A phenylalanine in the C-terminal loop of the target, the Lachnospiraceae GTP pyrophosphokinase YwaC, sits among the framework and CDR side chains of a nanobody, whose loops also reach across the neighbouring helices. The structures and binding outcomes described here are all computed predictions, with no measurements behind them.

The target sequence is: MNEQLLKMNGLSVKILDMLSFESHLGMGYEFTTENIQTYLNDVAGVRIVCAFIYDIYMISDLITQQDDIKVIEIKDYIKNPKSNGYRSYHMIVEIPVFFAKGKTPMRVELQIRTNGMDFWATLEHQLRYKKGIEEMPGYDEISEEILHSARAIIEADNEMQRIKDKIGMFHEI

The starting nanobody is: QLQLVESGGGLVQAGGSMRLSCAASRNIRYLLIGWHRQAPGKQRELVAKIFVSMEEYADSVKGRFTISRDNTKNTVYLQMNSLKVEDTAVYYCAALNLRRNKTYWGQGTQVTVSS

This is the structural model for those sequences.
Amino acid sequence: MNEQLLKMNGLSVKILDMLSFESHLGMGYEFTTENIQTYLNDVAGVRIVCAFIYDIYMISDLITQQDDIKVIEIKDYIKNPKSNGYRSYHMIVEIPVFFAKGKTPMRVELQIRTNGMDFWATLEHQLRYKKGIEEMPGYDEISEEILHSARAIIEADNEMQRIKDKIGMFHEI
Amino acid sequence: QLQLVESGGGLVQAGGSMRLSCAASRNIRYLLIGWHRQAPGKQRELVAKIFVSMEEYADSVKGRFTISRDNTKNTVYLQMNSLKVEDTAVYYCAALNLRRNKTYWGQGTQVTVSS
């Protein structure tokens, strides 16, 4: 069995276990595999995909509240998007992971996103796969159209969050 | 049962500052908390809201008002600067548990801005 793959699977289980723990503070938030998905990659990175924008900040706060996790760096690209329109919440953390010889601290980058943000990021990456796209005729307009599509995604995310607030009888602006 | 108690309202001159507080009877860490206001003859409107570190403001108060929270005191604040007569209203604190779809309201505190 590949030891790196076992470590990455253990990391995914640890993250889901932390997030599936229904509110040990009595908060009433519960995450399941049906509304949170984790994706491993071979660069010690974990992608966490959730439904609503507020879920991102709750997940990040739950992680920072774990006493066995060390938060090294946070980059909030939702509040400060990248120039191409990329939105995601990045955390570099050390997480204890169990494998054959016991608990080992593992440094990982967590990328926390909504389904919409993940959809956009995946497609934008595929569109830029070809080297030299920045030199093609019309690149400035293509780049602006890509940025416009990111704004459409965030507007949809914001609208769905507003709808959730309305269902709770919380007035919106 | 979550109870919310607003404080800090009163009379202030235009251009002045005021800080409202909303003390909660229990843990507010993962609640959506907001300040609403209702001027005479108008509908109640959201002024600012906070969920964890996500803040949102009405256009009419952006750059002048700041919402913040202290989870160790179960308290949410609204710092109001550069106050205008149009800011005169009863200010209400509200808290929503997004999983339970239940909003709790405070009794309100009067803010009066005189010219």

Numbering runs sequentially along each chain, not by an antibody scheme, which makes that phenylalanine target F170. Each step changes the incumbent, the best design so far, and is judged against it.

We begin with R29->Y/L32->Y in CDR1. Binder R29 forms a salt bridge to target D61 and a hydrogen bond to Q65, while L32 lies against target Y54, D165 and F170. With both tyrosines in place, the nanobody is predicted to bind far worse. No reliable complex emerges; lost charge pairing or crowding at position 32 could be responsible.

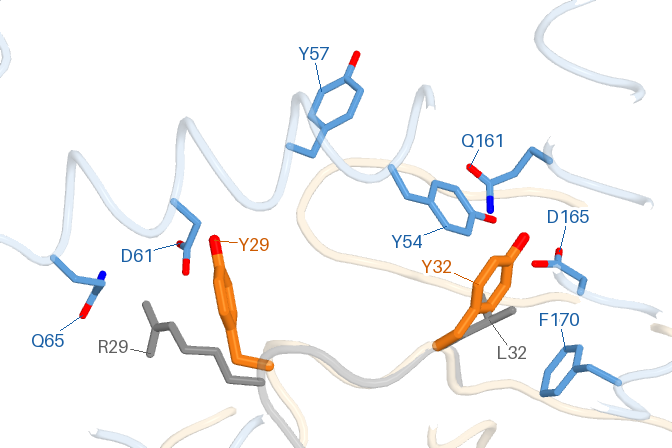
R29->Y/L32->Y is laid onto the earlier pose, with old side chains gray, new ones orange and target residues, including Y54, D61, Q65 and F170, blue. Each close-up shows one of several predicted models, with close polar atoms joined by dashes; the text goes by what most predictions agree on, which may be fewer bonds.

Next is I33->G/K102->T. Binder I33 in CDR1 only grazes target F170, as K102 in CDR3 does target G168. The modelled complex is about as tight as the incumbent's, so neither change is kept. Neither new residue holds a contact, and the pose shifts. Binder L32 leaves target F170 and L46 leaves target H171 and I173, while CDR3 adds contacts with target D165 and M27, perhaps an even trade.

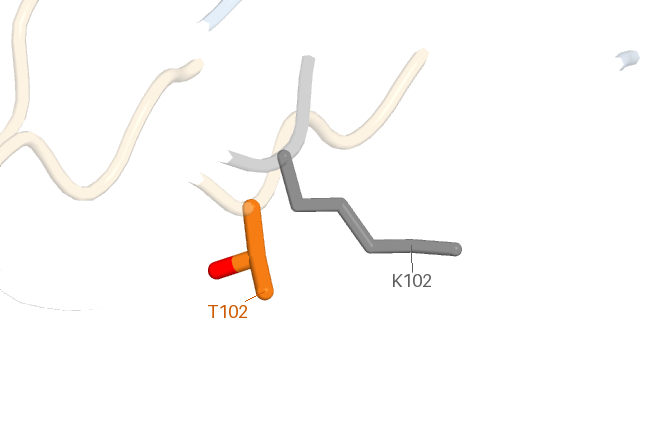
K102->T is shown with no target residue near enough to draw.

In N27->S/R99->K, the outgoing CDR1 asparagine rests on target M27, and the CDR3 arginine hydrogen-bonds to the backbone of target E30. The prediction classes this pair as affinity-enhancing, and it becomes the incumbent. Binder S27 has no steady partner and K99 lies against target G26, contacts that do not explain the gain.

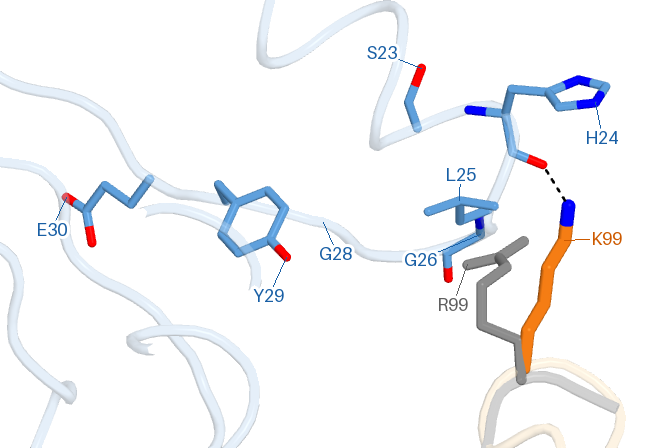
R99->K appears beside target H24, L25, G26 and E30.

Y30->I/F51->I replaces two aromatics. Binder Y30 in CDR1 covers target M58, D61 and L62 and hydrogen-bonds to D61; F51 in CDR2 meets target Y54 and M58. Predicted binding moves downward. I51 keeps the same partners and binder K49 gains a hydrogen bond to target Y54, but I30 reaches only M58. That suggests the tyrosine's reach and hydroxyl are missed, though the two changes are not separated.

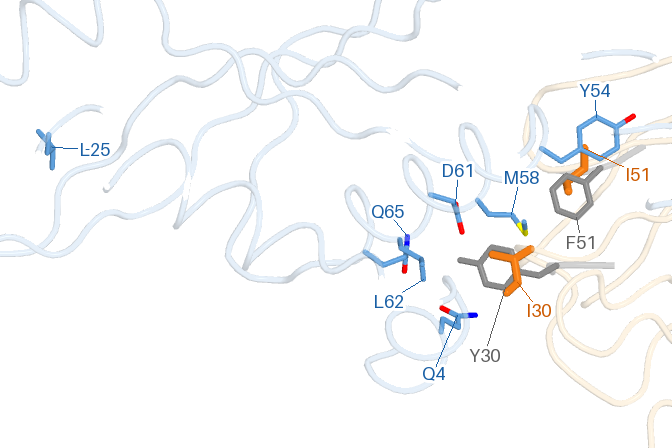
Y30->I/F51->I is shown against target Y54, M58, D61 and L62.

E56->I/N101->S alters the periphery, where binder E56 in CDR2 brushes target Y54 and N101 in CDR3 brushes target I167 and G168. Once these changes are in, affinity is expected to be far lower. The nanobody can no longer be placed with confidence, which such light contacts do not account for.

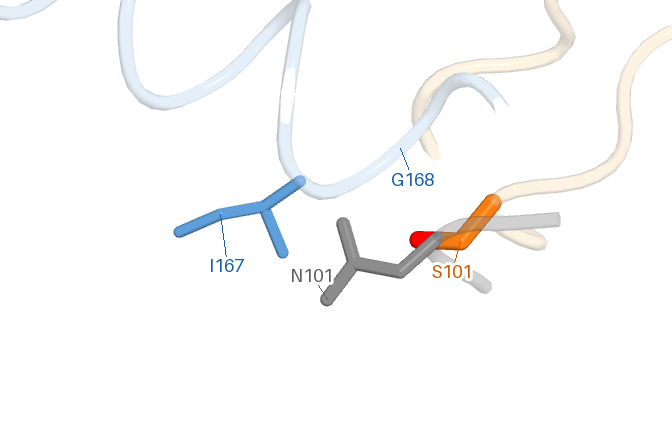
N101->S is drawn with target I167 and G168.

L32->I/S53->R changes the CDR1 leucine lying among target Y54, D165 and F170, and a CDR2 serine with a backbone hydrogen bond to target K79. Set against the incumbent, this variant is predicted to bind far more weakly. It has no dependable pose. Isoleucine branches closer to the backbone than leucine and arginine is much longer than serine, so either might fit poorly.

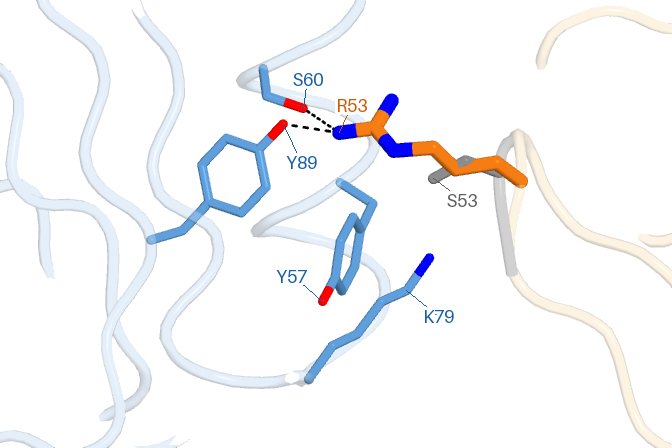
S53->R is seen with target Y57, S60, K79 and Y89.

In CDR3, L98->F/K99->R replaces a leucine touching target K164 and a lysine touching target G26. With this pair in place, the nanobody is modelled as binding better, and both changes carry forward. F98 spans target Y54, K164 and D165, while R99 lies along target H24 and L25 and hydrogen-bonds to the H24 backbone. The broad ring plausibly fills the space between the helices more fully, although the arginine may contribute.

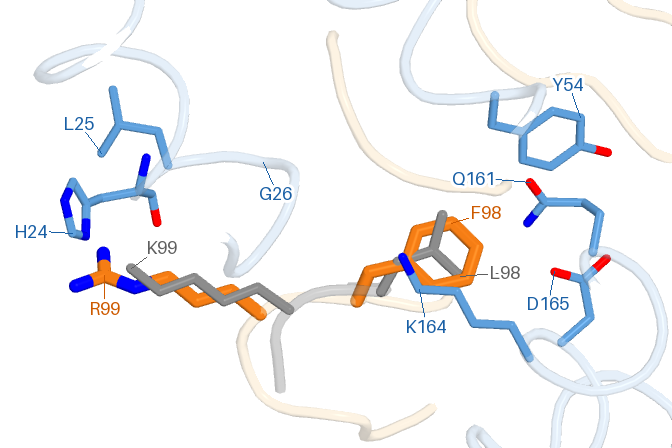
L98->F/K99->R is shown with target H24, L25, Y54, K164 and D165.

R29->K/N101->Q makes conservative swaps at the binder arginine engaging target D61 and Q65 and the asparagine skimming target I167 and G168. The computed complex is looser than the incumbent's. K29 keeps Q65 but loses the salt bridge, Q101 remains marginal, and binder R99 slips off target L25. Arginine's forked guanidinium probably serves two partners where lysine's single amine serves one.

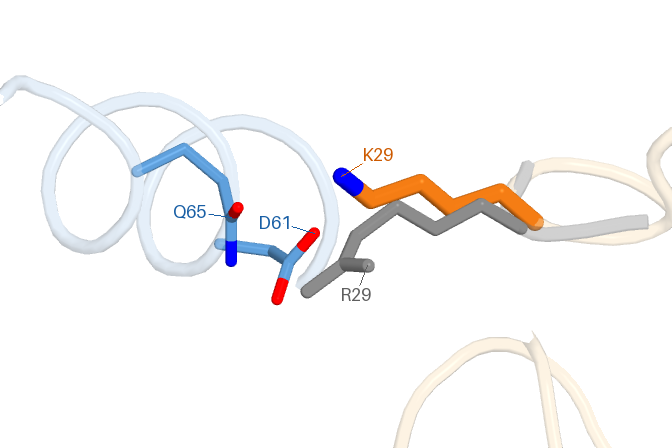
R29->K is drawn beside target D61 and Q65.

The next step is G34->F/S53->R. Binder G34 in CDR1 scarcely reaches target F170, and S53 has its backbone hydrogen bond to target K79. The predicted effect is affinity-reducing. In a shifted pose, F34 meets target M169, R53 lies on target Y57 and hydrogen-bonds to Y89, and binder E56 pairs with target R162. Meanwhile binder L32, H36 and K49 all lose their packing against F170, which the new contacts apparently cannot repay.

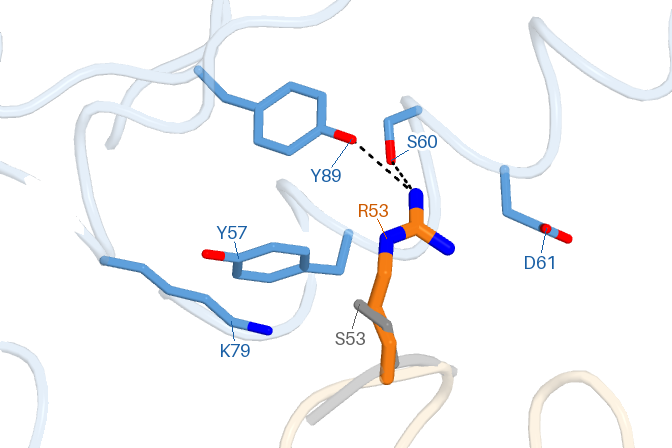
S53->R appears among target Y57, D61, K79 and Y89.

A94->V/N101->I puts branched hydrophobic side chains into CDR3, where A94 touches target F170 and N101 skims target I167 and G168. Modelled binding moves sharply downward. Binder V94, L32 and L96 now contact target M169, L32 and H36 lose F170, and L32 also loses target Y54. I101 only brushes target G168 and H171. Valine may take up room that F170 needs, though it is not tested alone.

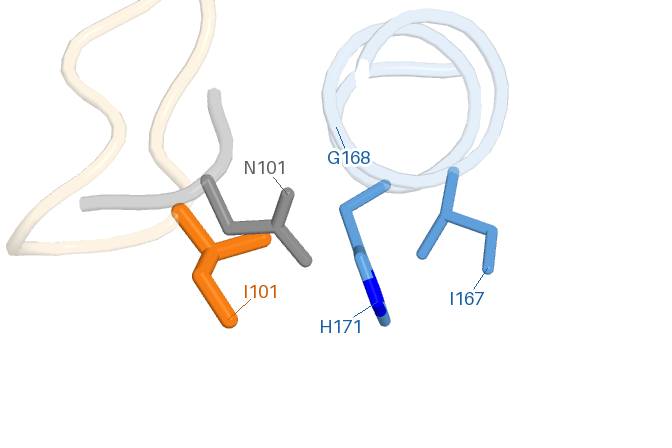
N101->I is shown near target I167, G168 and H171.

For V52->M/R99->L, binder V52 in CDR2 starts against target Y57, and R99 against target H24 and L25 with its hydrogen bond to the H24 backbone. With these changes in the sequence, predicted affinity is far lower. M52 spreads over target Y57, M58 and D61, and L99 turns to target G26 and M58. Binder L96 and F98 both lose target D165, so the new packing may come at the cost of unseating CDR3.

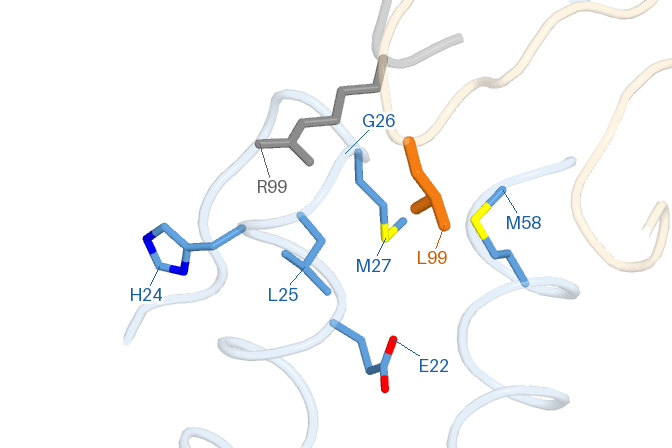
R99->L is drawn with target H24, L25, G26 and M58.

F98->L/N101->G trims the binder ring spanning target Y54, K164 and D165, along with the asparagine near target I167 and G168. The variant is computed to bind more weakly than the incumbent. L98 keeps Y54 and K164, but both it and binder L96 lose D165. Binder R99 leaves target L25, and G101 just grazes G168. This supports a preference for phenylalanine at 98, though glycine could also loosen the loop.

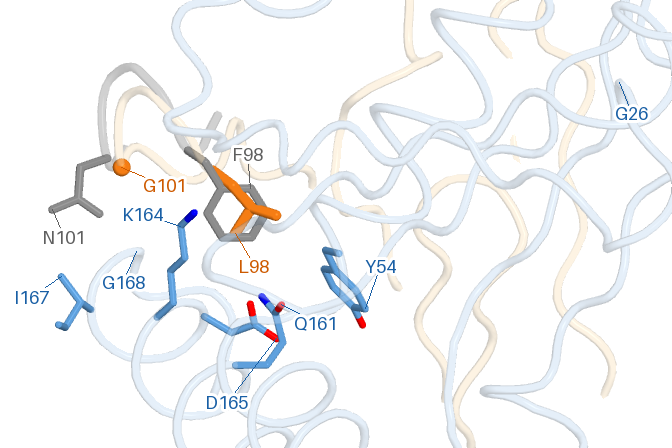
F98->L/N101->G is seen with target Y54, K164, D165, I167 and G168.

S53->Q/F98->W enlarges that same ring, and the binder serine bonded to target K79. So altered, the nanobody is predicted to bind worse. Q53 keeps the backbone bond and adds target Y57. W98 retains target Y54 and K164 but hydrogen-bonds to D165 instead of packing against it, and binder R99 trades target L25 for a salt bridge to E30. The contacts offer no clear explanation, though the extra bulk may strain the fit.

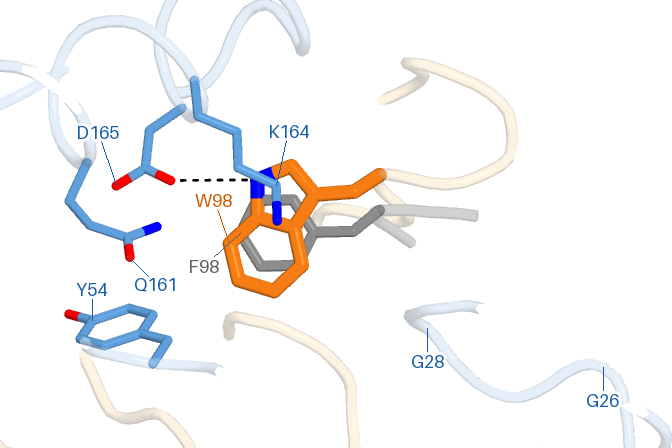
F98->W is shown beside target Y54, Q161, K164 and D165.

In CDR1, L32->K/G34->Y replaces the leucine contacting target Y54, D165 and F170 and the glycine at the edge of F170. The complex is expected to be far looser than the incumbent's. No trustworthy pose is found, but burying a charge and adding a large ring beside F170 are both plausible costs.

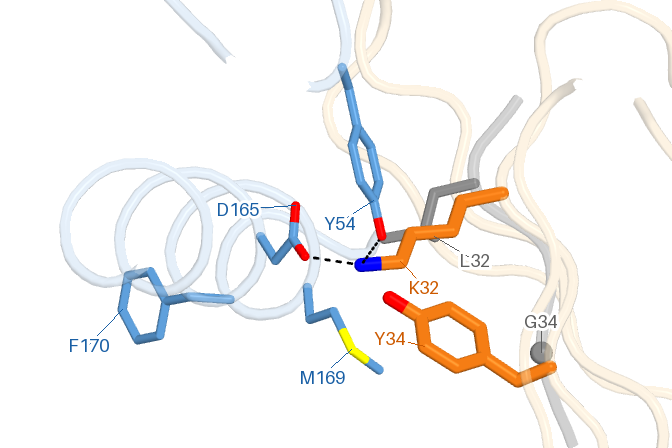
L32->K/G34->Y appears with target Y54, D165, M169 and F170.

A58->L/R99->E pairs a change at a CDR2 alanine that has no steady target contact with a charge reversal at the arginine holding target H24 and L25. The prediction is affinity-enhancing, and this becomes the incumbent. Binder L58 still has no steady partner, and E99 only grazes target N9. The contacts leave the gain unexplained; loop conformation or longer-range electrostatics might be involved.

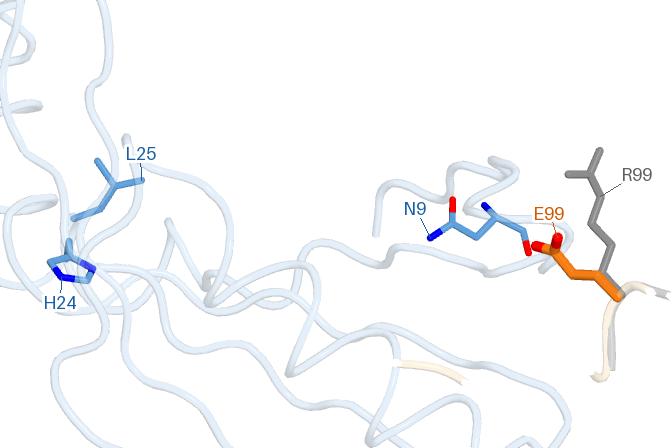
R99->E is drawn with target N9, H24 and L25.

K49->G/F98->G removes two side chains. Binder K49 in CDR2 forms a salt bridge with target D165, lies against F170 and hydrogen-bonds to H171, while F98 spans target Y54, K164 and D165. Predicted binding falls steeply, and the incumbent stands. There is no credible pose, probably because charge pairing and packing around D165 disappear together.

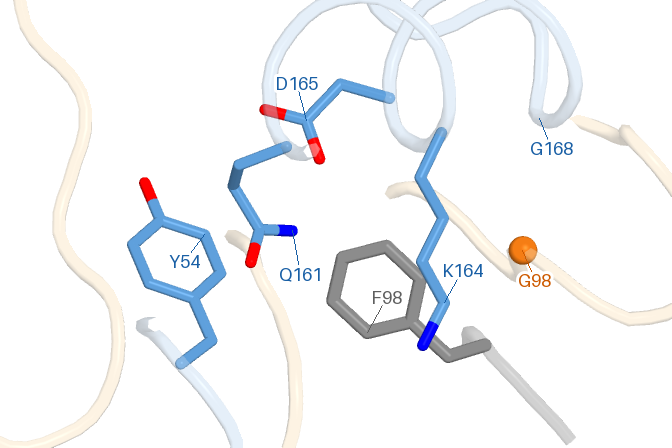
F98->G is laid onto the earlier pose beside target Y54, K164 and D165.

The best design overall carries N27->S/A58->L/L98->F/R99->E relative to the start. It is predicted to bind far better than the start, and its interface is modelled with confidence.

Its sequence is: QLQLVESGGGLVQAGGSMRLSCAASRSIRYLLIGWHRQAPGKQRELVAKIFVSMEEYLDSVKGRFTISRDNTKNTVYLQMNSLKVEDTAVYYCAALNFERNKTYWGQGTQVTVSS

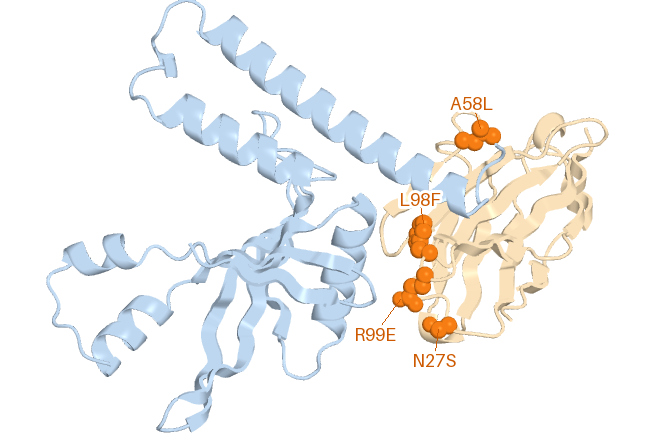
The whole final complex is shown with the target pale blue, the binder pale orange and the side chains that differ from the start as orange spheres.

The predictions favor a binder that encloses target F170 while leaving it room. Binder L32, H36, L46, K49, A94, L96 and T103 line that pocket, with glycine close by at 34. Every variant that replaces L32 or enlarges 34 or 94 ranks lower, although each carries a second change.

On the helices, the preference is for aromatic packing flanked by charge pairs. Binder Y30 and F51 cover target M58 and its neighbours, and at 98 phenylalanine appears to span target Y54, K164 and D165 better than leucine or tryptophan. Target D61 is best met by arginine at binder 29, and target D165 by lysine at 49. Near target Y57 and K79, the favored designs keep the compact binder V52 and S53.

Binder E56 and N101 are worth keeping despite their light contacts, whereas position 99 holds lysine, arginine or glutamate in improved designs and seems to need no particular charge. Above all, the predictions argue against added bulk that wins new contacts while drawing the binder off target F170 or D165.